Biochemist: The target is an NlpE C-terminal OB domain-containing protein from Kangiella, possibly just one domain of it: MKTLIKVISIGVVIAMTQSCSIFEQSTSPVNATTSVTKGSYMYGSEVSSFQPCGTEKELWVIGDETITGELHNDYMEMVEKPYEQVFVRFRGHQLEKANEGFAADYDGQFKVTEVVTMQKDDICQ

The starting binder is an antibody Fv: VH: QVQLQQSGAELVRAGSSVKMSCKASGYQFLMYNMNWVKQRPGQGLEWIGYIVPFNDETSYNEKFKGKTTLTVDRSSSTAYMQLRSLTSEDAAVYFCARQSITLKPKPKSFFDSWGQGTTLTVSS VL: DIQMTQTTSSLSASLGDRVTISCRASQDISNNLNWYQQKPDGTVKLLIYYTSKLQSGVPSRFSGSGSGTDYSLTISNLEHEDIATYFCQQTYSLPFTFGGGTKLEIK

Backbone model:
């Protein structure tokens, strides 16, 4: 019997195989930087993962406490359990790989400055 | 600061049941599985099972099915374990332990925070 | 069920020594092996996860190694606070299982 880790990671496997090359154009004129990065997101005990559409990169998500609090609350209201994949439109930017902690196991970091949308439907098409 | 505060020692008659608690603080209670572990005097550790606070999903060691029920109260961030039909074999220290799961590069699971333990004594 | 065996139930060593505690799994557990310390007062803490990853706040004199079915915990430069019982745990498959423990005493 596989461990629970392997059983509950079914959603993770699906998220890791997601391939989407479409970047949706931002429709918000409010910010001088109007670009939006689309991708998949999942959150769990020691998981904070964003995969931009059309890439194999998995990025550890960081941000100011207010923004990450909003992100986590939105996620928790949308999913039925941790580690489920949702699709997001983020404003923010990619950073170098973290030097320590669980974030160091990811390909880089993504600093979120705004959670534009979150939905269950795949937006990477 | 992660903290798991367990309820106090119990002295209970054989044949009855007991419910003990584990109050969590300092982390996102819904995001981590809560495990329970038994330690008989002078013996090793036995995994009883876990509960997923997010949706009440449970997994039990077959040895403890029918003996135990795991529940949570999300509003108070508290996990509970009920033991029924107590016998002398149930006298032990019981721990709750938070399960962390990481996924990169491969899935890993470990118990990164433990409660102080609840001692159960069973009288005849 | 995967059985975890710690053949040494009790170990005595001197301050400053290096000791190695062994743990064997009844089948390949693909490095899904954790180490816990239980102090004499009964408190338990994680030392090492996934064979060799050091938990935050744990002194670097603790290290772990192994693969397949054979794993070990090494404690270098023993200190008085290392008096404890050490348990291995596999999390490869359910039910999660622990070794019988190795009690370390400082002579």
């Amino acid at each position: 019997m596989k461990t629970l880790i392997k059983v509950i990671s079914i959603g993770v496997v699906i998220a890791m195989t997601q391939s989407c090359s479409i970047f949706e154009q931002s429709t918000s004129p409010v910010n001088a930087t109007t670009s939006v990065t689309k991708g998949s997101y999942m959150y769990g005990s020691e998981v904070s993962s964003f995969q931009p559409c059309g890439t194999e990169k998995e990025l550890w998500v960081i941000g100011d406490e207010t923004i990450t609090g909003e992100l986590h609350n939105d996620y928790m209201e949308m999913v039925e359990k941790p580690y489920e994949q949702v699709f997001v439109r983020f404003r923010g930017h990619q950073l170098e790989k973290a030097n320590e902690g669980f974030a160091a196991d990811y390909d880089g970091q993504f600093k979120v400055t705004e959670v534009v949308t979150m939905q269950k439907d795949d937006i990477c098409q | 600061q992660v903290q798991l505060q367990q309820s106090g020692a119990e002295l209970v008659r054989a044949g009855s049941s007991v419910k003990m608690s584990c109050k969590a603080s300092g982390y996102q209670f819904l995001m981590y599985n809560m495990n329970w572990v038994k330690q008989r005097p002078g013996q090793g550790l036995e995994w009883i099972g876990y509960i997923v606070p997010f949706n009440d999903e449970t997994s039990y060691n077959e040895k403890f099915k029918g003996k135990t029920t795991l529940t949570v109260d999300r509003s108070s961030s508290t996990a509970y374990m009920q033991l029924r039909s107590l016998t002398s074999e149930d006298a032990a220290v019981y721990f709750c332990a938070r399960q962390s799961i990481t996924l990169k590069p491969k899935p890993k699971s470990f118990f990164d925070s433990w409660g102080q333990g609840t001692t159960l004594t069973v009288s005849s | 069920d995967i059985q975890m065996t710690q053949t040494t139930s009790s170990l005595s060593a001197s301050l400053g020594d290096r000791v190695t505690i062994s743990c064997r799994a009844s089948q390949d557990i693909s490095n899904n092996l954790n180490w816990y310390q239980q102090k004499p007062d009964g408190t338990v803490k994680l030392l090492i996860y996934y064979t060799s990853k050091l938990q935050s706040g744990v002194p670097s004199r603790f290290s772990g190694s192994g693969s397949g079915t054979d794993y070990s915990l090494t404690i270098s430069n023993l200190e008085h606070e290392d008096i404890a019982t050490y348990f291995c745990q596999q999390t490869y498959s359910l039910p999660f299982t622990f070794g019988g423990g190795t009690k370390l005493e400082i002579k």

With residues numbered sequentially along each chain, where do the two meet?

Structural biologist: Heavy-chain Met31 in CDR-H1 and Phe54 in CDR-H2 share a patch around target Met76 and Pro82. Heavy-chain Tyr32 and Ile101 hydrogen-bond to the target loop carrying Ser45 and Glu46, while heavy-chain Phe110 and light-chain Tyr49 rest against target Phe102. All structures and binding effects here are computed, not measured.

Biochemist: Could heavy-chain N55K, T102M and P107I together boost binding?

Structural biologist: No, they likely reduce it sharply. In the starting heavy chain, Asn55 grazes target Glu80 and Lys81, Thr102 lies against target Glu46 and Phe102, and Pro107 has no lasting contact. This candidate cannot be placed reliably on the target, and no single swap can be blamed.

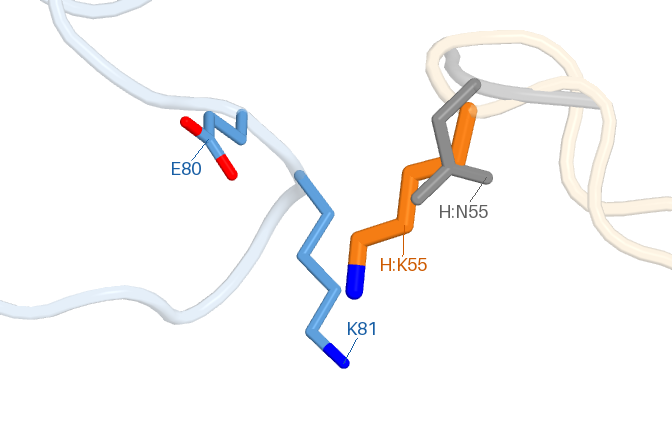
Heavy-chain N55K is overlaid on the earlier pose, with the old side chain gray, the new one orange, and target Glu80 and Lys81 blue. The close-ups each come from a single predicted structure, whose polar contacts are dashed; the text counts only contacts that most of the models share.

Biochemist: How would binding shift with heavy-chain M31Q and I101V plus light-chain S93Q?

Structural biologist: It would likely weaken greatly. Heavy-chain Met31 nestles among target Tyr43, Gly44, Met76 and Pro82. Heavy-chain Ile101 touches target Tyr83 and bonds through its backbone to target Ser45 and Glu46, whereas light-chain Ser93 has no regular partner. No dependable pose emerges, so lost hydrophobic packing is only a plausible cause.

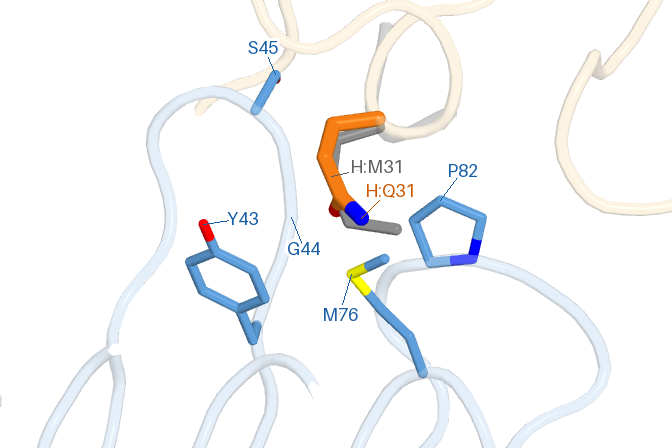
Heavy-chain M31Q is shown with target Tyr43, Gly44, Ser45, Met76 and Pro82.

Biochemist: Could heavy-chain M31R alone weaken the interaction?

Structural biologist: Yes, it likely weakens it severely. The new contacts are uncertain, but I infer that the largely nonpolar patch of target Tyr43, Met76 and Pro82 suits methionine and cannot compensate for stripping water from a charged arginine.

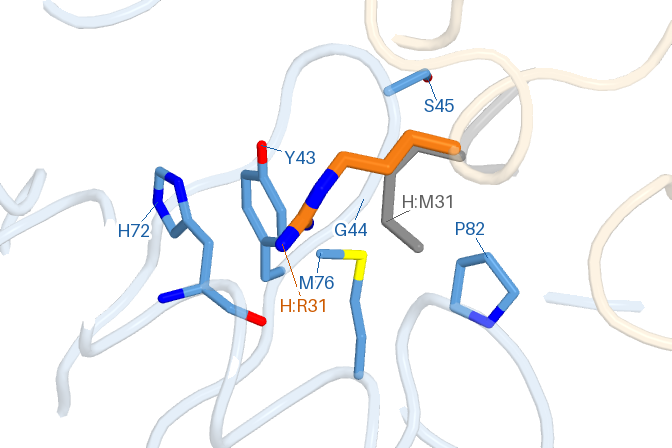
Heavy-chain M31R is overlaid on the earlier pose near target Tyr43, His72, Met76 and Pro82.

Biochemist: What is the expected outcome of light-chain F96Y relative to the running best?

Structural biologist: Likely comparable. The pose moves, but neither ring at this CDR-L3 position keeps contact with the target, so the added hydroxyl has no evident partner there. The starting design remains the running best.

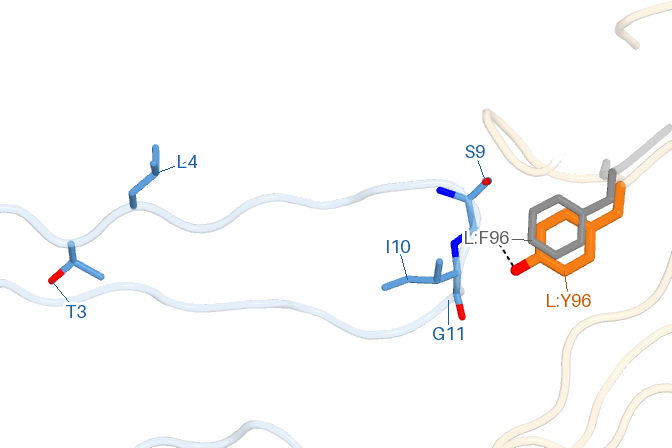
Light-chain F96Y is shown with target Thr3, Leu4, Ser9, Ile10 and Gly11.

Biochemist: Does heavy-chain F54Y make the binder less effective?

Structural biologist: Yes, it is predicted to be far less effective. The phenylalanine lies against target Met76 and the loop from Val79 to Pro82, and with tyrosine there is no convincing placement. Only a hydroxyl is added, which suggests that the site lacks either room or a hydrogen-bond partner for it.

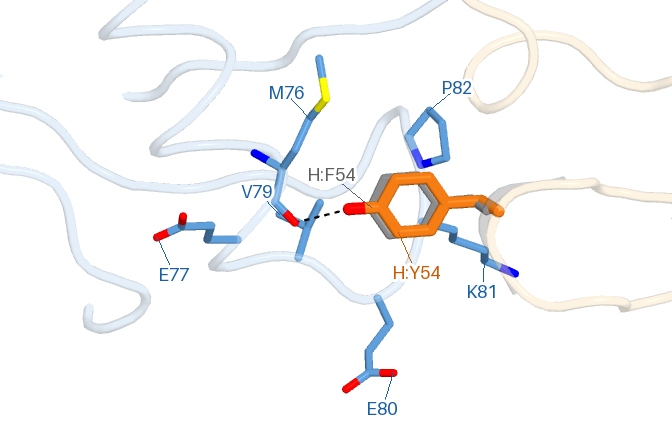
Heavy-chain F54Y is shown with target Met76, Glu77 and Val79 through Pro82.

Biochemist: Could heavy-chain F110I boost affinity?

Structural biologist: No, it likely lowers it a great deal. This CDR-H3 phenylalanine meets target Phe102, and the isoleucine candidate has no trustworthy pose. Isoleucine is hydrophobic too, but its branched shape probably cannot replace a flat ring against another ring.

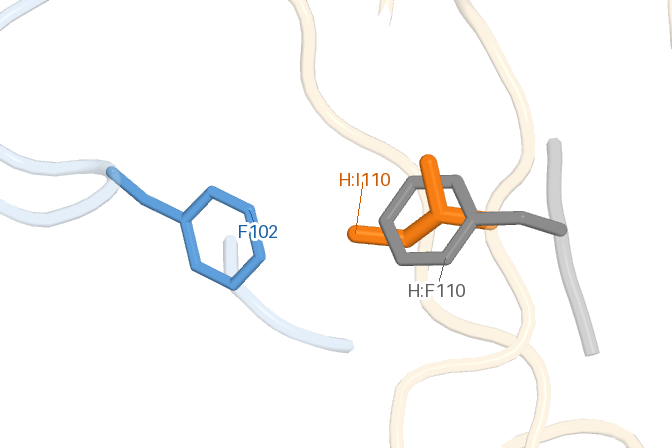
Heavy-chain F110I is shown beside target Phe102.

Biochemist: How would binding shift if the binder took on heavy-chain L30I?

Structural biologist: It would probably not shift. In CDR-H1, the leucine skims target Pro82, while the isoleucine settles against target Met76. That looks like an even trade of nonpolar contacts, and the swap is not kept.

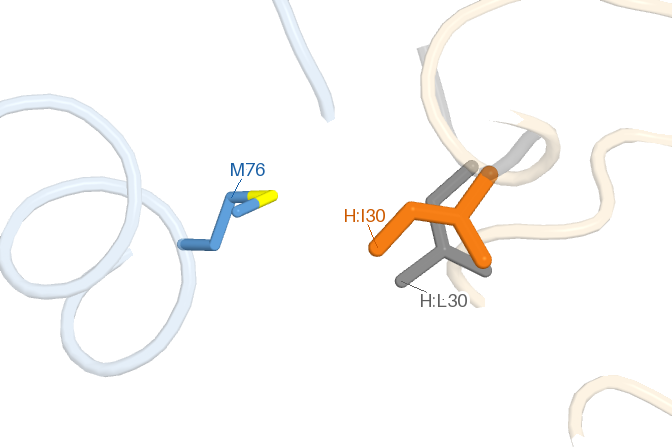
Heavy-chain L30I is shown beside target Met76.

Biochemist: Could heavy-chain S100F weaken the interaction?

Structural biologist: Yes, it likely weakens it drastically. This CDR-H3 serine only brushes target Ser45 and Glu46, but the next binder residue makes backbone hydrogen bonds to them. The candidate's pose is unresolved, though a bulky ring may well obstruct that close approach.

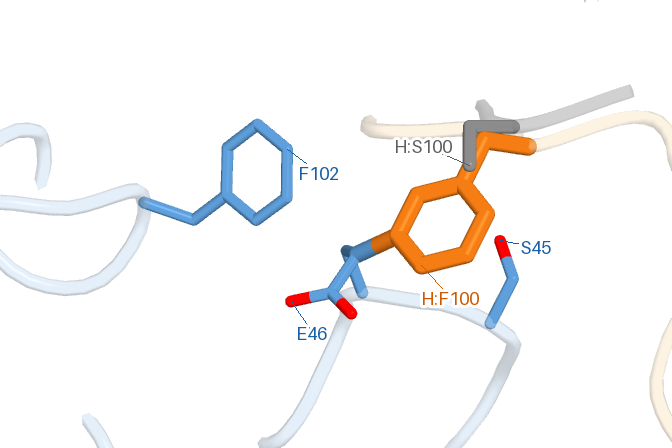
Heavy-chain S100F is shown with target Ser45, Glu46 and Phe102.

Biochemist: How should light-chain Y49K compare with the running best?

Structural biologist: Binding is likely comparable, so the swap is left behind. The framework tyrosine leans on target Phe102, whereas lysine hardly reaches it in a shifted pose. This ring seems more dispensable than that of heavy-chain Phe110.

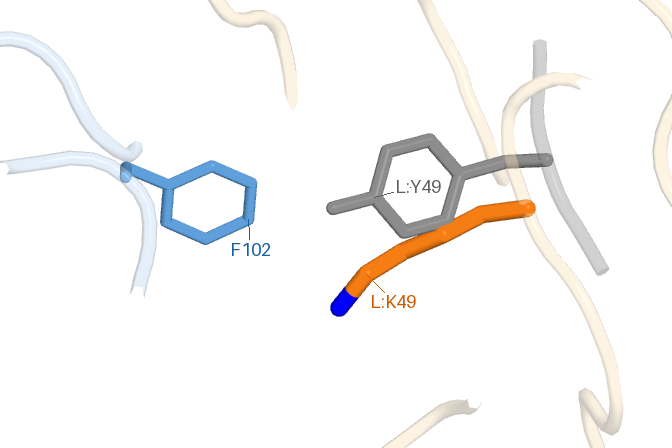
Light-chain Y49K is shown beside target Phe102.

Biochemist: Does heavy-chain K104H render the binder less effective?

Structural biologist: No, it is predicted to be more effective, and this candidate becomes the running best. The CDR-H3 lysine forms a salt bridge with target Glu58 and touches target Tyr106. Histidine gives up the bridge, fits against both residues and hydrogen-bonds to the backbone of target Asp105. The pose also shifts, and light-chain Lys53 gains a salt bridge to that aspartate. A compact polar ring may fit here better than a long charged chain.

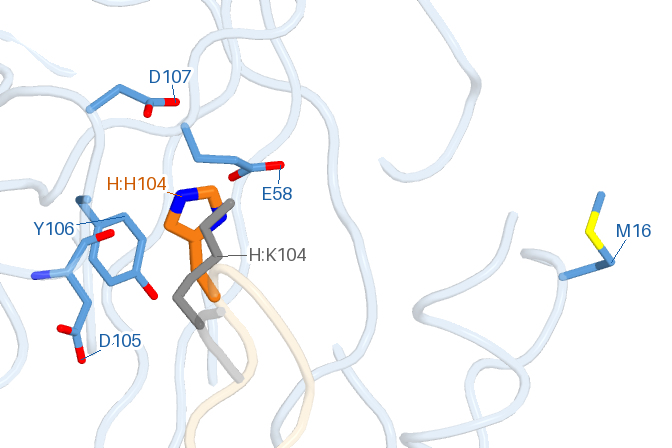
Heavy-chain K104H is shown with target Glu58, Asp105, Tyr106 and Asp107.

Biochemist: Could adding heavy-chain S100T boost binding?

Structural biologist: No, binding likely stays level, and serine stays. Threonine makes fuller contact with target Glu46, and the altered pose removes the like-charge encounter between that residue and heavy-chain Asp112. However, heavy-chain Tyr32 and Ile101 lose their hydrogen bonds to the backbones of target Ser45 and Glu46, respectively. The gains and losses may cancel.

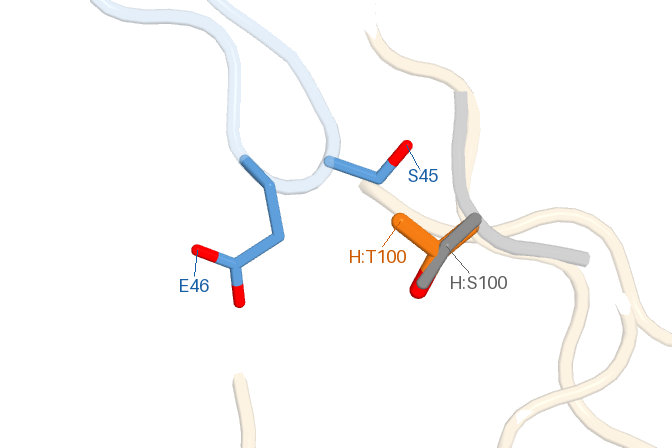
Heavy-chain S100T is shown with target Ser45 and Glu46.

Biochemist: How would binding respond to heavy-chain F54E and L103T with light-chain Y92F?

Structural biologist: It would likely weaken greatly. In the running best, heavy-chain Phe54 covers the patch around target Met76, heavy-chain Leu103 touches target Val7, Val47 and Tyr83, and light-chain Tyr92 meets target Lys6. No reliable pose remains. Making two hydrophobic contact residues polar could explain this, but the three effects cannot be separated.

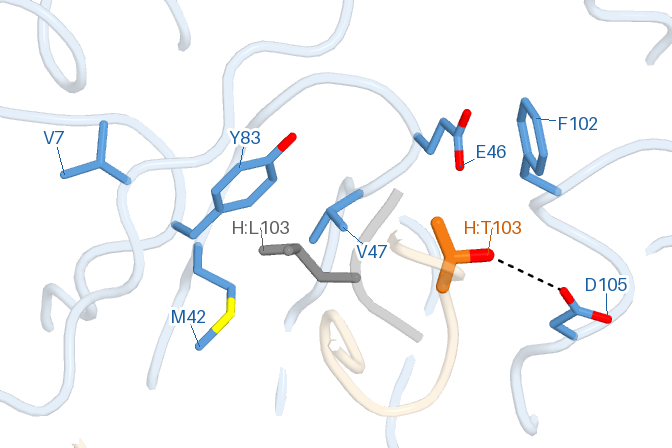
Heavy-chain L103T is shown with target residues including Val7, Val47 and Tyr83.

Biochemist: Could heavy-chain F110W weaken the interaction?

Structural biologist: Unlikely; it should strengthen it, and it joins K104H in the running best. Tryptophan keeps the contact with target Phe102, while heavy-chain Thr102 leaves that ring and gains a hydrogen bond to the backbone of target Glu46. Taken with the isoleucine result, this suggests that a broad aromatic face matters.

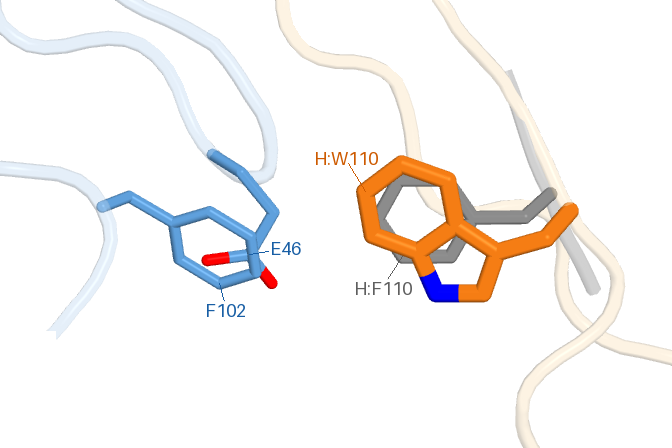
Heavy-chain F110W is shown with target Glu46 and Phe102.

Biochemist: What is expected of heavy-chain S100R and I101L with light-chain Y92N?

Structural biologist: Binding is likely much impaired relative to the running best. There, heavy-chain Ser100 and Ile101 sit at the target's Ser45 and Glu46 loop, while light-chain Tyr92 now lacks a persistent contact. The candidate cannot be positioned with confidence. Arginine may crowd the loop, as suspected for phenylalanine, but the other swaps could contribute.

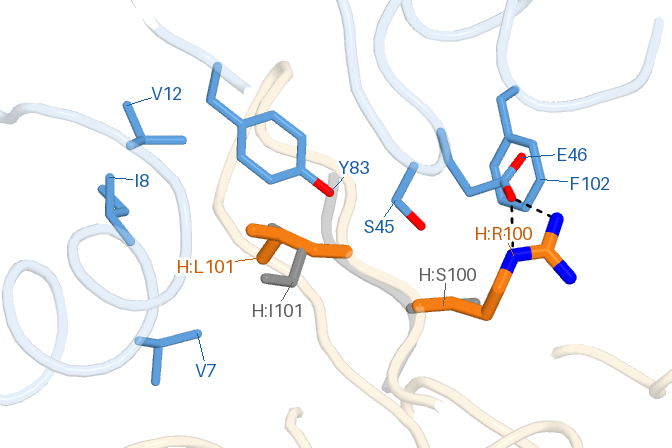
Heavy-chain I101L and S100R are shown with target residues including Ser45, Glu46, Tyr83 and Phe102.

Biochemist: Do heavy-chain V52I and D112S with light-chain K53R make the binder less effective?

Structural biologist: No, it is predicted to be more effective, and all three are kept. Heavy-chain Ser112 removes a negative charge near target Glu46. Light-chain Lys53 no longer holds a stable contact by this stage, whereas arginine forms a salt bridge with target Asp105. Heavy-chain Val52 grazes target Pro82, and isoleucine lightly reaches target Lys81 too. The pose shifts, bringing heavy-chain Ser100 and Trp110 against target Glu46. Better charge matching is a reasonable explanation, although no swap is isolated.

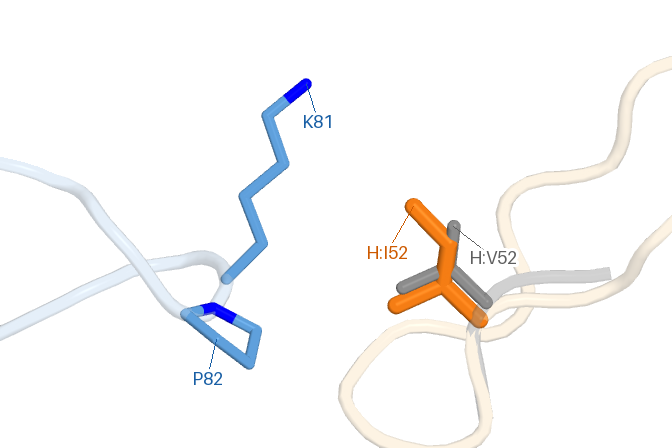
Heavy-chain V52I is shown with target Lys81 and Pro82.

Biochemist: Which candidate is best overall?

Structural biologist: That one, carrying heavy-chain V52I, K104H, F110W and D112S with light-chain K53R. It is predicted to bind far better than the start, with moderate confidence in the modelled interface.

Its sequence is: VH: QVQLQQSGAELVRAGSSVKMSCKASGYQFLMYNMNWVKQRPGQGLEWIGYIIPFNDETSYNEKFKGKTTLTVDRSSSTAYMQLRSLTSEDAAVYFCARQSITLHPKPKSWFSSWGQGTTLTVSS VL: DIQMTQTTSSLSASLGDRVTISCRASQDISNNLNWYQQKPDGTVKLLIYYTSRLQSGVPSRFSGSGSGTDYSLTISNLEHEDIATYFCQQTYSLPFTFGGGTKLEIK

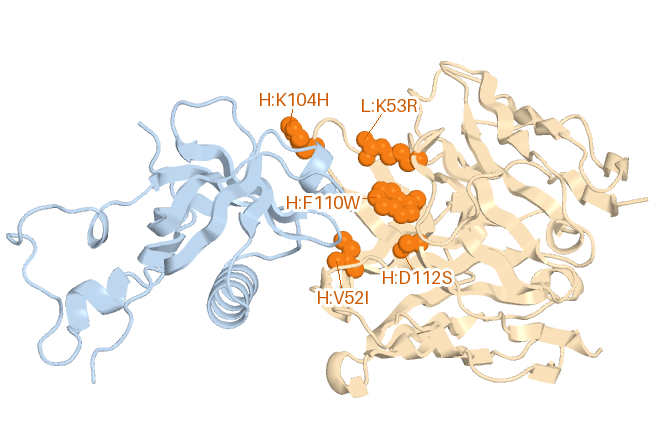
The whole final complex shows the target in pale blue, the binder in pale orange, and side chains that differ from the start as orange spheres.

Biochemist: So what does this target want from a binder?

Structural biologist: The predictions favor nonpolar heavy-chain Met31 and Phe54 against target Met76 and Pro82, a large aromatic at heavy-chain 110 against target Phe102, and histidine over lysine at heavy-chain 104. Heavy-chain Tyr32, Ile101 and Thr102 hydrogen-bond to the target's Ser45 and Glu46 loop, where a small residue is preferred at heavy-chain 100. With support only from combined swaps, they also favor a hydrophobic residue at heavy-chain 103, a neutral one at heavy-chain 112, and light-chain Arg53 facing target Asp105. In the heavy chain, they argue against arginine at 31, even an added hydroxyl at 54, bulk at 100 and losing the ring at 110.